Student: The binder covers a mostly helical patch, with an adjoining loop, on a two-component response regulatory protein from Bradyrhizobium. What is that surface like?

The target sequence: MRILVVDDQKDVRAMISMVLRVNQFDVVEAGTATAGLQLFREQAFDAAIVDIYLEESNGLDLVSGLRALMPDLPVVAVSGMSAFDGAAMSDELTRVVYLQKPFRPAELMHAVELARTAVKDNKSAASLSACAG

The starting minibinder: GENYPKLSKENVKKAFKLIIEKYKEVKKDGEPGAVKIDEDGEEYEYYFMYEPEEDKVLLYMEGQEKVDEIKSEEELKKELKKYFKKVLKNN

Backbone model:
Amino acid sequence: MRILVVDDQKDVRAMISMVLRVNQFDVVEAGTATAGLQLFREQAFDAAIVDIYLEESNGLDLVSGLRALMPDLPVVAVSGMSAFDGAAMSDELTRVVYLQKPFRPAELMHAVELARTAVKDNKSAASLSACAG
Amino acid sequence: GENYPKLSKENVKKAFKLIIEKYKEVKKDGEPGAVKIDEDGEEYEYYFMYEPEEDKVLLYMEGQEKVDEIKSEEELKKELKKYFKKVLKNN
Repeated sequence: MRILVVDDQKDVRAMISMVLRVNQFDVVEAGTATAGLQLFREQAFDAAIVDIYLEESNGLDLVSGLRALMPDLPVVAVSGMSAFDGAAMSDELTRVVYLQKPFRPAELMHAVELARTAVKDNKSAASLSACAG
Repeated sequence: GENYPKLSKENVKKAFKLIIEKYKEVKKDGEPGAVKIDEDGEEYEYYFMYEPEEDKVLLYMEGQEKVDEIKSEEELKKELKKYFKKVLKNN
């Protein structure tokens, strides 16, 4: 599985990459939203970890751009601020898992699994249950 | 902020030894590594990644907001002494 990691803070990005690589993910890093989007167009990714507060851009705009290319992309949004209010999000930002900095490695791994599960939360289960007719 | 682990003196000694051993292993084989220490049901984690260009090991120690760059075992011991001094003070 290949994960795109976009964070302009070198130490945070390195820590995320170290944890993911120990857990046997392929990791591609970007320090800016522009680089992240370019990499996403050039390669296939199974998930993205995106810092909301990128120095030169809004990380949620990047998430929207990635989801425009892959609508069911599992996304973990990382924030240095207290809880980000999801009520202001567009349809493209639904099912994003939020992770507040500072976070522990175990919390990162849990967030990744939640994000993958959130996008798999699916019509297939509803279809299987419909046989009660 | 910093959120240092709450480790017993016994587990500090164990972690110190295991981190040095893992550092040597990661530097030798170039593969990423981790050390995990259990203290009363909490698991504290230390991550390692080899950087061949400068022959250094990147080290993440739980509770810090930084990644250390380690070029020698002597430098590692120096950084571990600083880190675990803060861990023991936090207890």

Tutor: Target residues Met15, Met18, Val19, Val22 and Pro105 form a hydrophobic patch, bordered by charged Lys10, Asp11, Arg21, Glu29 and Arg104. The binder lays its strands and loops across it. Every structure and outcome here is a model's prediction, and none is a measurement.

Student: What does the binder substitution Asp68 to Tyr do?

Tutor: Predicted binding is improved, and Tyr68 enters the working design, the best so far, on which each trial builds. Neither residue at this fourth-strand position keeps a contact with the target, so the interface offers no explanation.

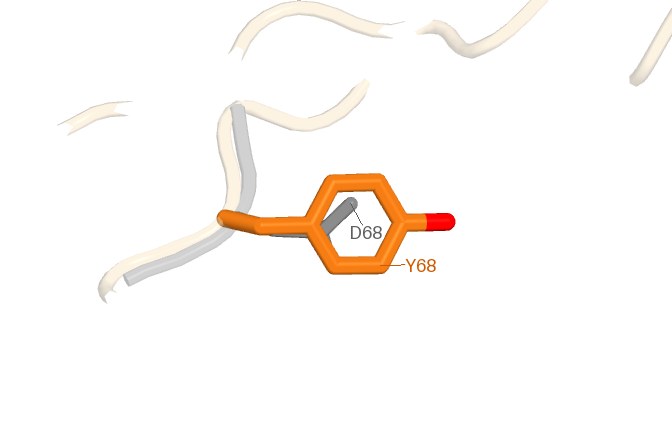
Asp68 to Tyr, with no target residue near enough to draw; close-ups show old side chains in gray, new ones in orange and target residues in blue. Each close-up shows one of several predicted models, with close polar atoms joined by dashes; the text counts only contacts that most of the models share.

Student: And Leu58 to Val, in the third strand?

Tutor: That ranks lower than the working design. Valine still meets target Met18, but binder Pro32 loses its contact with target Arg21. The shorter side chain probably fills the space beside the methionine less well.

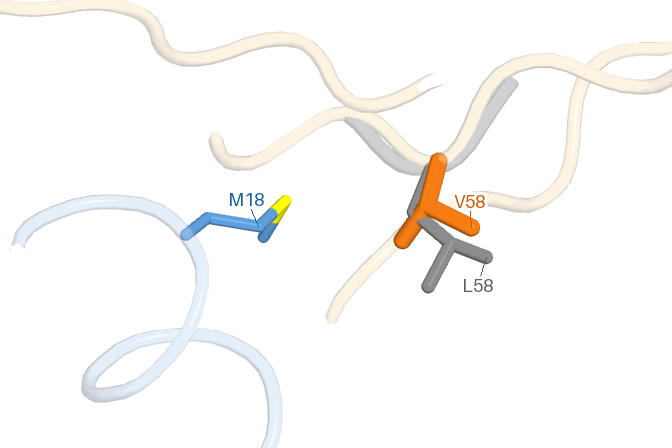
Leu58 to Val, beside target Met18.

Student: What about Tyr44 to Ala with Tyr47 to Phe, both in the second strand?

Tutor: The pair is predicted to be very damaging. Ala44 gives up a glancing contact with target Arg104, and Phe47 keeps the target's Val19, Val22 and Pro105 but loses Met18. Binder Val67 gains target Ala14, yet Pro32 leaves Arg21, and Arg104 loses its salt bridge to binder Glu42 and its hydrogen bond to the Glu43 backbone. Either substitution could be responsible.

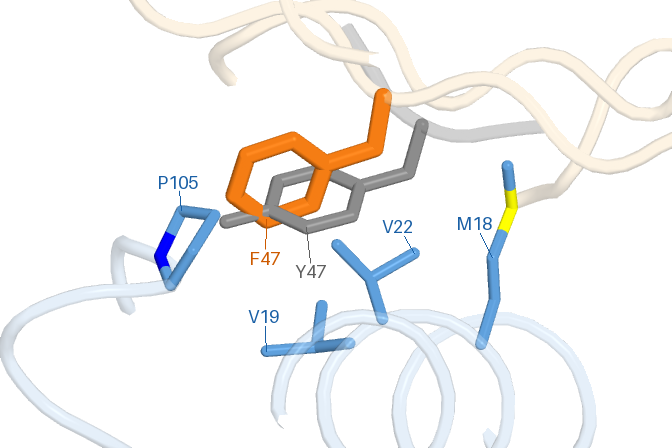
Tyr47 to Phe, with target Met18, Val19, Val22 and Pro105.

Student: How does Glu62 to Phe fare?

Tutor: It is expected to hurt. This loop glutamate forms a salt bridge with target Arg104, whereas phenylalanine only rests against the arginine. Binder Glu45 also loses target Pro105. A ring seems a poor replacement for the complementary charge.

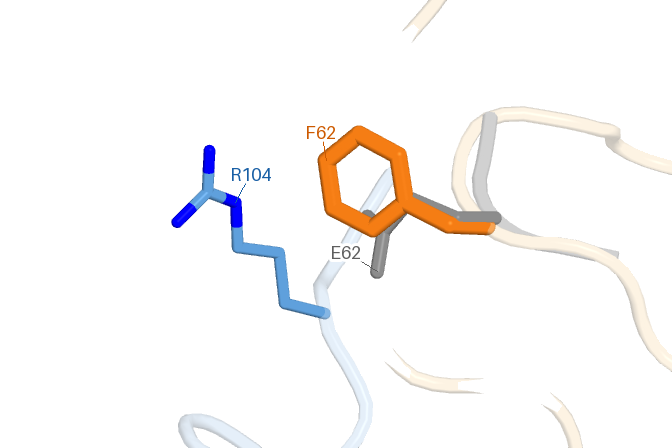
Glu62 to Phe, beside target Arg104.

Student: Suppose we combine Pro32 to Trp, Glu42 to Lys, Glu45 to Phe and Lys66 to Arg.

Tutor: Predicted binding is greatly reduced, and the binder can no longer be placed reliably. Beforehand, Pro32 in a loop touches target Arg21 and Val22, Glu42 and Glu45 in the second strand meet Arg104 and Pro105 respectively, and Lys66 in another loop grazes Asp11. Tryptophan might crowd the helix and lysine might repel Arg104, but neither is tested alone.

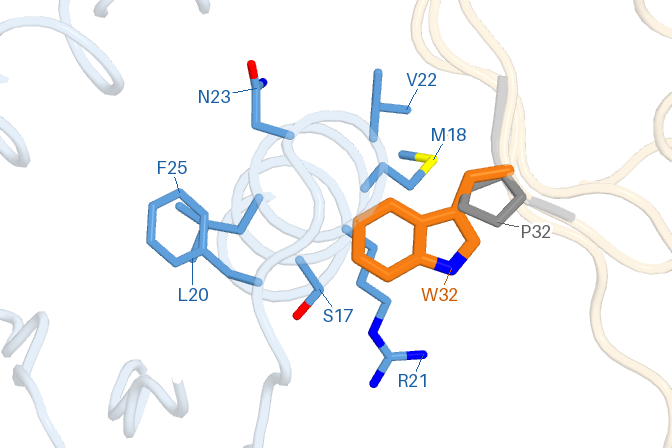
Pro32 to Trp, laid onto the earlier design's pose, near target Met18, Arg21 and Val22.

Student: What happens with Tyr47 to Phe plus Leu58 to Arg?

Tutor: This variant ranks lower. Phe47 again lacks the contact with target Met18. Arg58 touches Met18 but brings positive charge near target Arg21, which is probably unfavorable. Other contacts shuffle: binder Tyr60 gains Met18, for example, while Val67 loses target Asp11. The cost cannot be assigned to one substitution.

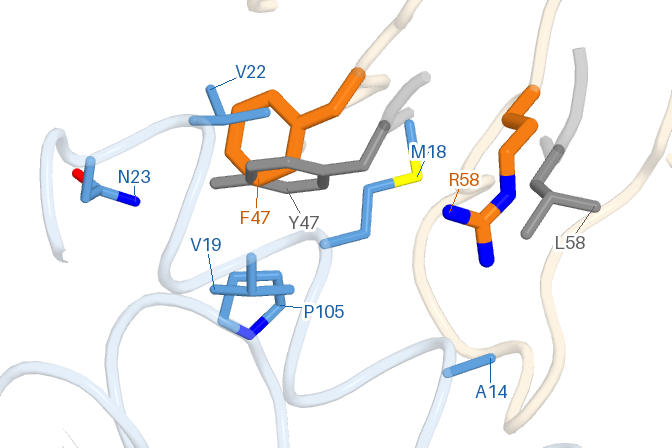
Tyr47 to Phe and Leu58 to Arg, with target Met18, Val19, Val22 and Pro105.

Student: And Gly33 to Ser with Phe48 to Ile?

Tutor: Predicted binding is essentially unchanged, so the working design stays. Before and after, position 33 in the first strand only brushes target Val22, and position 48 in the second only brushes Met18. Such marginal contacts may leave room for variation. Binder Lys56 comes near the like-charged target Lys10, with no evident net cost.

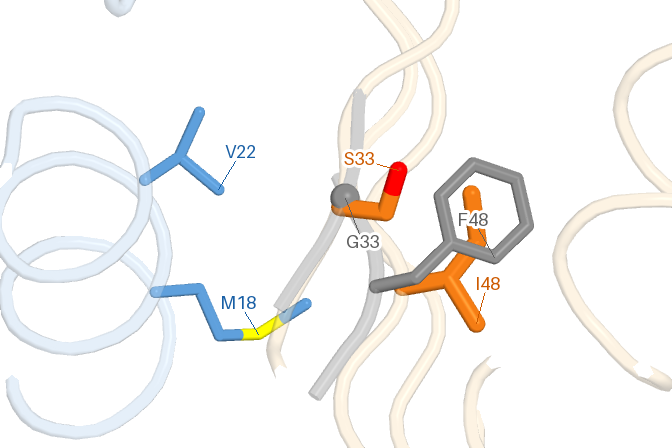
Phe48 to Ile and Gly33 to Ser, near target Met18 and Val22.

Student: How about Phe48 to His, Leu58 to Met, Glu62 to Asp and Lys66 to Tyr together?

Tutor: They rank far lower. Yet Met58 still lies against target Met18, Asp62 keeps the salt bridge to Arg104, and positions 48 and 66 still skim Met18 and Asp11 respectively. The contacts do not explain the drop, and keeping the same partners evidently does not guarantee the same predicted binding.

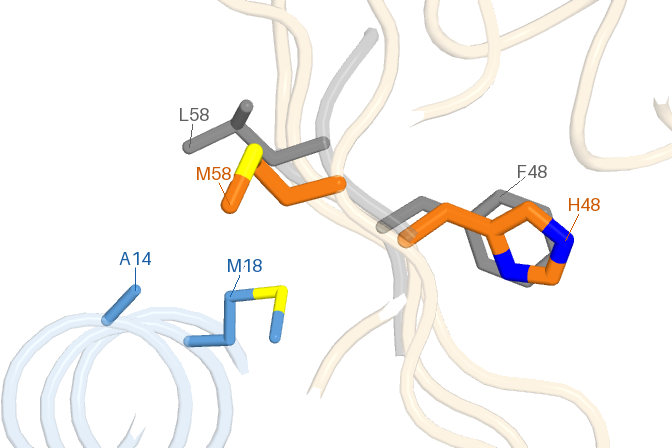
Leu58 to Met and Phe48 to His, with target Ala14 and Met18.

Student: What does Glu45 to Gly do?

Tutor: It is predicted to be tolerated, though it is not carried forward. Glutamate rests against target Pro105, and glycine gives that up. A charged side chain is a weak match for a proline ring, so the contact may be worth little.

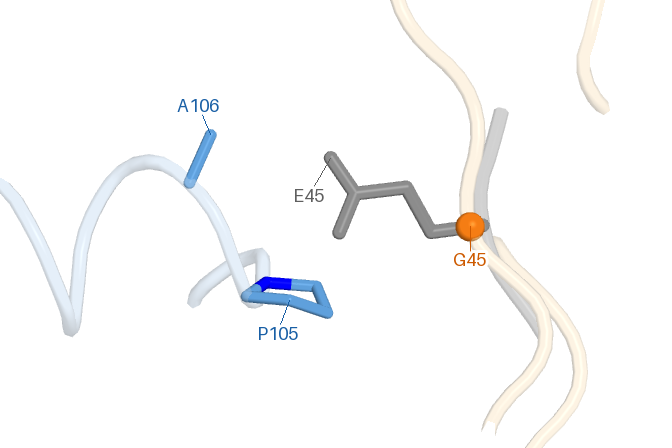
Glu45 to Gly, near target Pro105 and Ala106.

Student: And Leu58 to Phe?

Tutor: That is expected to hurt badly. Both side chains contact target Met18, so no lost partner accounts for it. Since smaller valine also does worse, I infer that this position needs a particular size and shape as well as hydrophobicity.

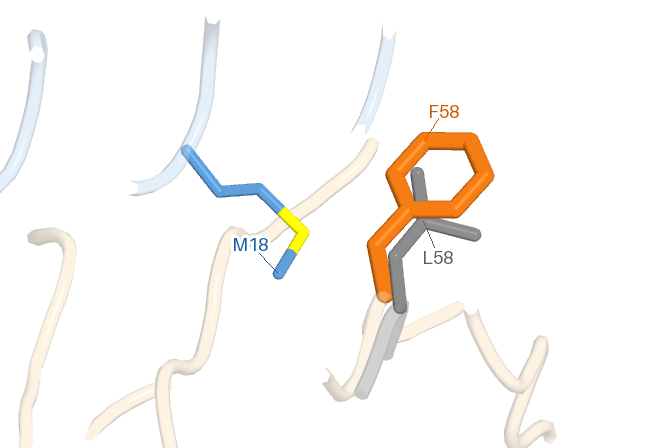
Leu58 to Phe, against target Met18.

Student: What comes of Gly33 to Ala with Leu80 to Ala?

Tutor: The pair is predicted to be advantageous, and both join the working design. Ala33 only grazes target Val22, as glycine does, and position 80 in the second helix has no lasting target contact either way. Binder Val67 gains target Ala14. The binder may settle a little differently, but neither alanine can be credited alone.

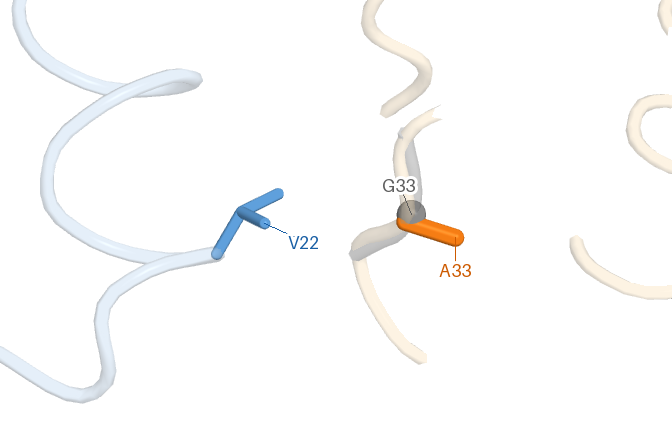
Gly33 to Ala, near target Val22.

Student: What about Tyr44 to Asp and Glu45 to Asp?

Tutor: Predicted binding is sharply reduced. Asp44 loses the light touch on target Arg104, and Asp45 leaves Pro105 and just reaches Arg104. Binder Glu43 gains a salt bridge to that arginine, but its backbone hydrogen bond and the Glu42 salt bridge disappear. The same two are lost in the Ala44 variant, so Tyr44 may help position this strand, although it is never changed alone.

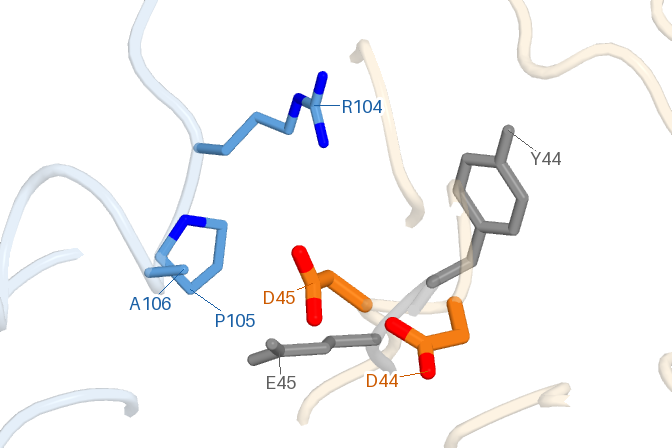
Glu45 to Asp and Tyr44 to Asp, with target Arg104, Pro105 and Ala106.

Student: How does Leu58 to Phe fare now that the working design has Ala33 and Ala80?

Tutor: Once more it ranks far lower. The ring contacts target Met18, as leucine does, and the two alanines apparently do nothing to accommodate its bulk.

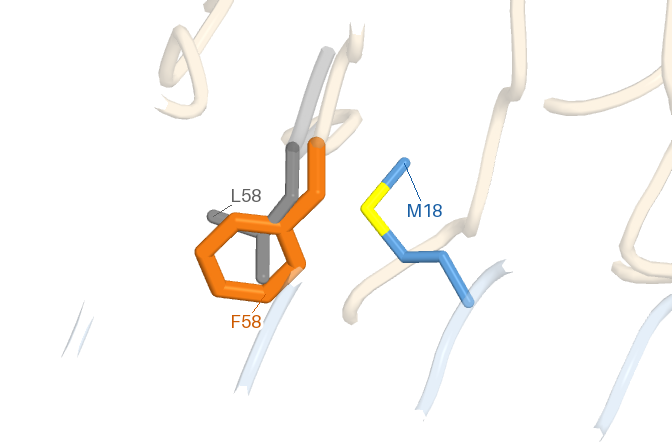
Leu58 to Phe, beside target Met18.

Student: And Met49 to Arg, in the second strand?

Tutor: Predicted binding is about the same, so methionine stays. It lies against target Met18 and Arg21. Arginine keeps Met18 and forms a salt bridge with target Glu29, but puts its charge near Arg21. Meanwhile binder Ala34 gains Val22 and Val67 loses Ala14. The gains and costs plausibly cancel.

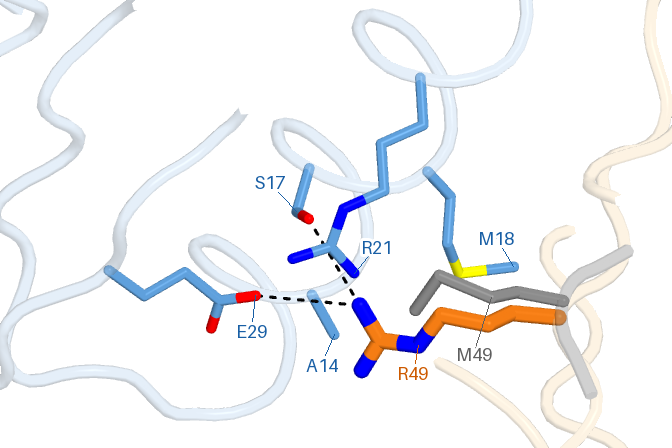
Met49 to Arg, with target Met18, Arg21 and Glu29.

Student: What does Tyr60 to Lys do?

Tutor: It is predicted to be severely damaging, and no dependable binding arrangement emerges. From the third strand, Tyr60 lies against target Met15 and Pro105. Lysine replaces a broad ring with a flexible, charged chain, which probably suits those nonpolar partners poorly.

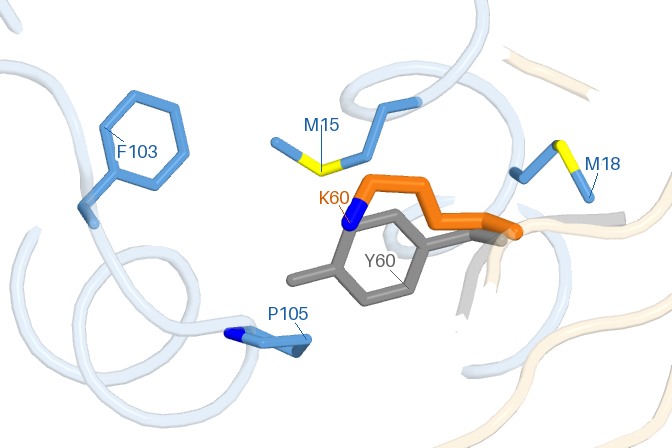
Tyr60 to Lys, with target Met15, Met18, Phe103 and Pro105.

Student: Suppose Pro32 to Val, Glu42 to Ala, Tyr47 to Phe and Tyr60 to Asp come together.

Tutor: The combination ranks far lower, with the binder's placement again uncertain. The original residues reach target Arg21, Arg104 and the hydrophobic patch. A charge at position 60 is a reasonable suspect, given the lysine result, but the other substitutions may contribute.

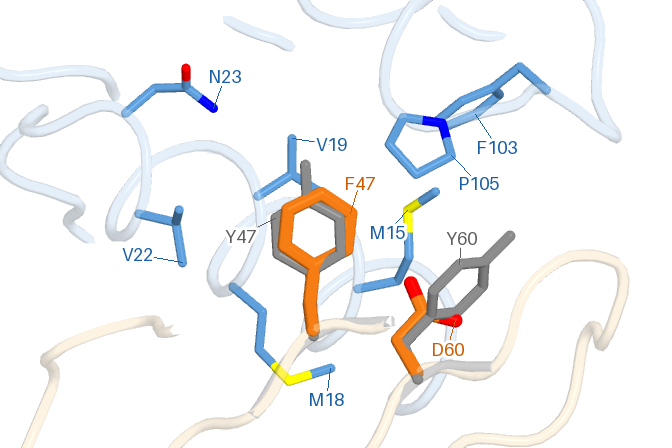
Tyr47 to Phe and Tyr60 to Asp, laid onto the earlier design's pose, near target Met15, Met18, Val22 and Pro105.

Student: How about Ile20 to Val with Met49 to Arg?

Tutor: They are predicted to be tolerated, and neither is kept. Position 20, in the first helix, has no regular target contact with either residue. Arg49 again touches target Met18, pairs with Glu29 and sits near Arg21, now adding a hydrogen bond to Ser17. Binder Pro32 and Ala34 gain Val22, while Val67 loses Ala14. The added polar contact brings no evident net benefit.

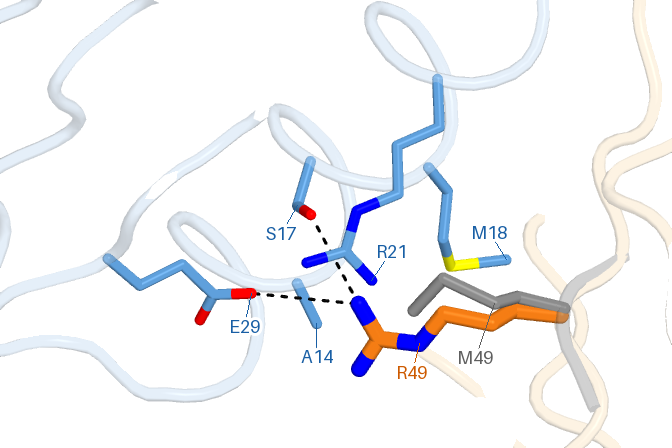
Met49 to Arg, with target Ser17, Met18, Arg21 and Glu29.

Student: And Met49 to Arg alongside Glu51 to Ile, Pro52 to Lys and Leu59 to Phe?

Tutor: This set is expected to help, and all four enter the working design. Arg49 keeps methionine's contacts with target Met18 and Arg21, despite the like charge, and bridges to Glu29. Binder Pro32 and Ala34 gain Val22. Position 51 in the second strand and 52 in a loop form no stable target contacts, and 59 in the third strand still only skims Met18. Arg49 alone is neutral, so the gain seems to need one or more of its companions, though which is unclear.

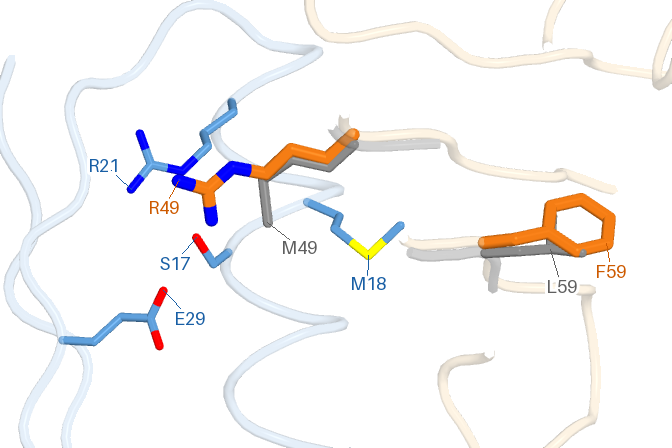
Met49 to Arg and Leu59 to Phe, with target Ser17, Met18, Arg21 and Glu29.

Student: What does Glu42 to Gln do?

Tutor: Predicted binding is effectively unchanged, and glutamate stays. The salt bridge to target Arg104 gives way to a faint contact, which suggests that this charge pair contributes little.

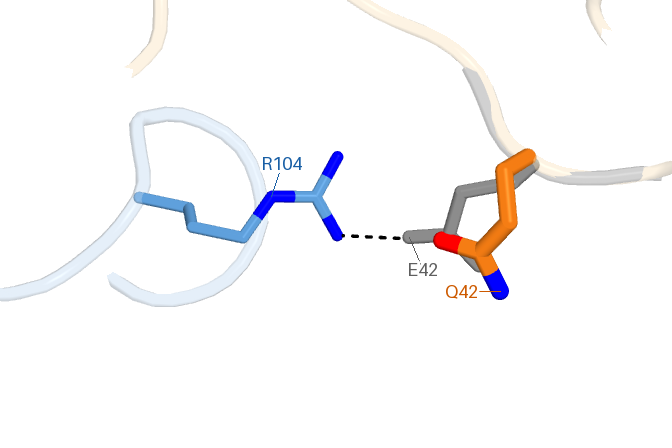
Glu42 to Gln, beside target Arg104.

Student: Which design is best overall?

Tutor: The one carrying Ala33, Arg49, Ile51, Lys52, Phe59, Tyr68 and Ala80. It ranks far higher than the start, and its interface is predicted with confidence, including a salt bridge from binder Glu69 to target Lys10.

Its sequence: GENYPKLSKENVKKAFKLIIEKYKEVKKDGEPAAVKIDEDGEEYEYYFRYIKEEDKVLFYMEGQEKVYEIKSEEELKKEAKKYFKKVLKNN

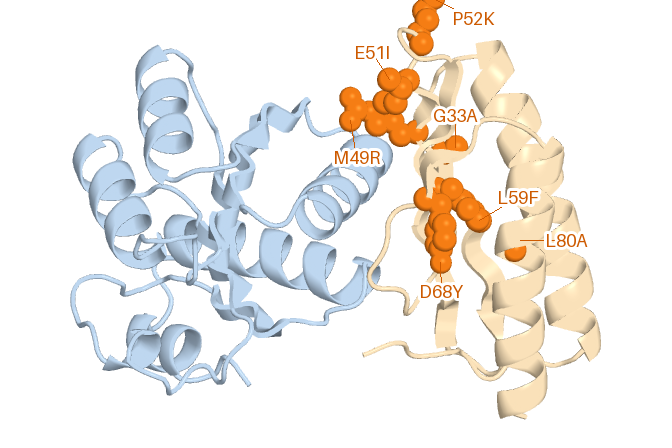
The final complex, with the target pale blue, the binder pale orange and side chains that differ from the start as orange spheres.

Student: So what does this target want from a binder?

Tutor: The predictions favor hydrophobic side chains that fit its nonpolar patch: binder Tyr60 against Met15 and Pro105, Leu58 against Met18, and Tyr47 across Met18, Val19, Val22 and Pro105. Around them, binder Val67 covers Ala14 and Met15, while Pro32 and Ala34 cover Val22. The case for Tyr47, as for Tyr44, rests only on combined substitutions.

At the rim, they favor Glu62 paired with target Arg104, and probably an intact hydrogen bond from the Glu43 backbone to that arginine. Positions 42 and 45 are more forgiving, and 49 accepts methionine or an arginine reaching target Glu29. They argue against charge at 60, a smaller or bulkier residue at 58, and a ring in place of Glu62. The predicted gains all involve positions with little or no target contact, so the favored approach is to preserve the central contacts and vary the residues around them.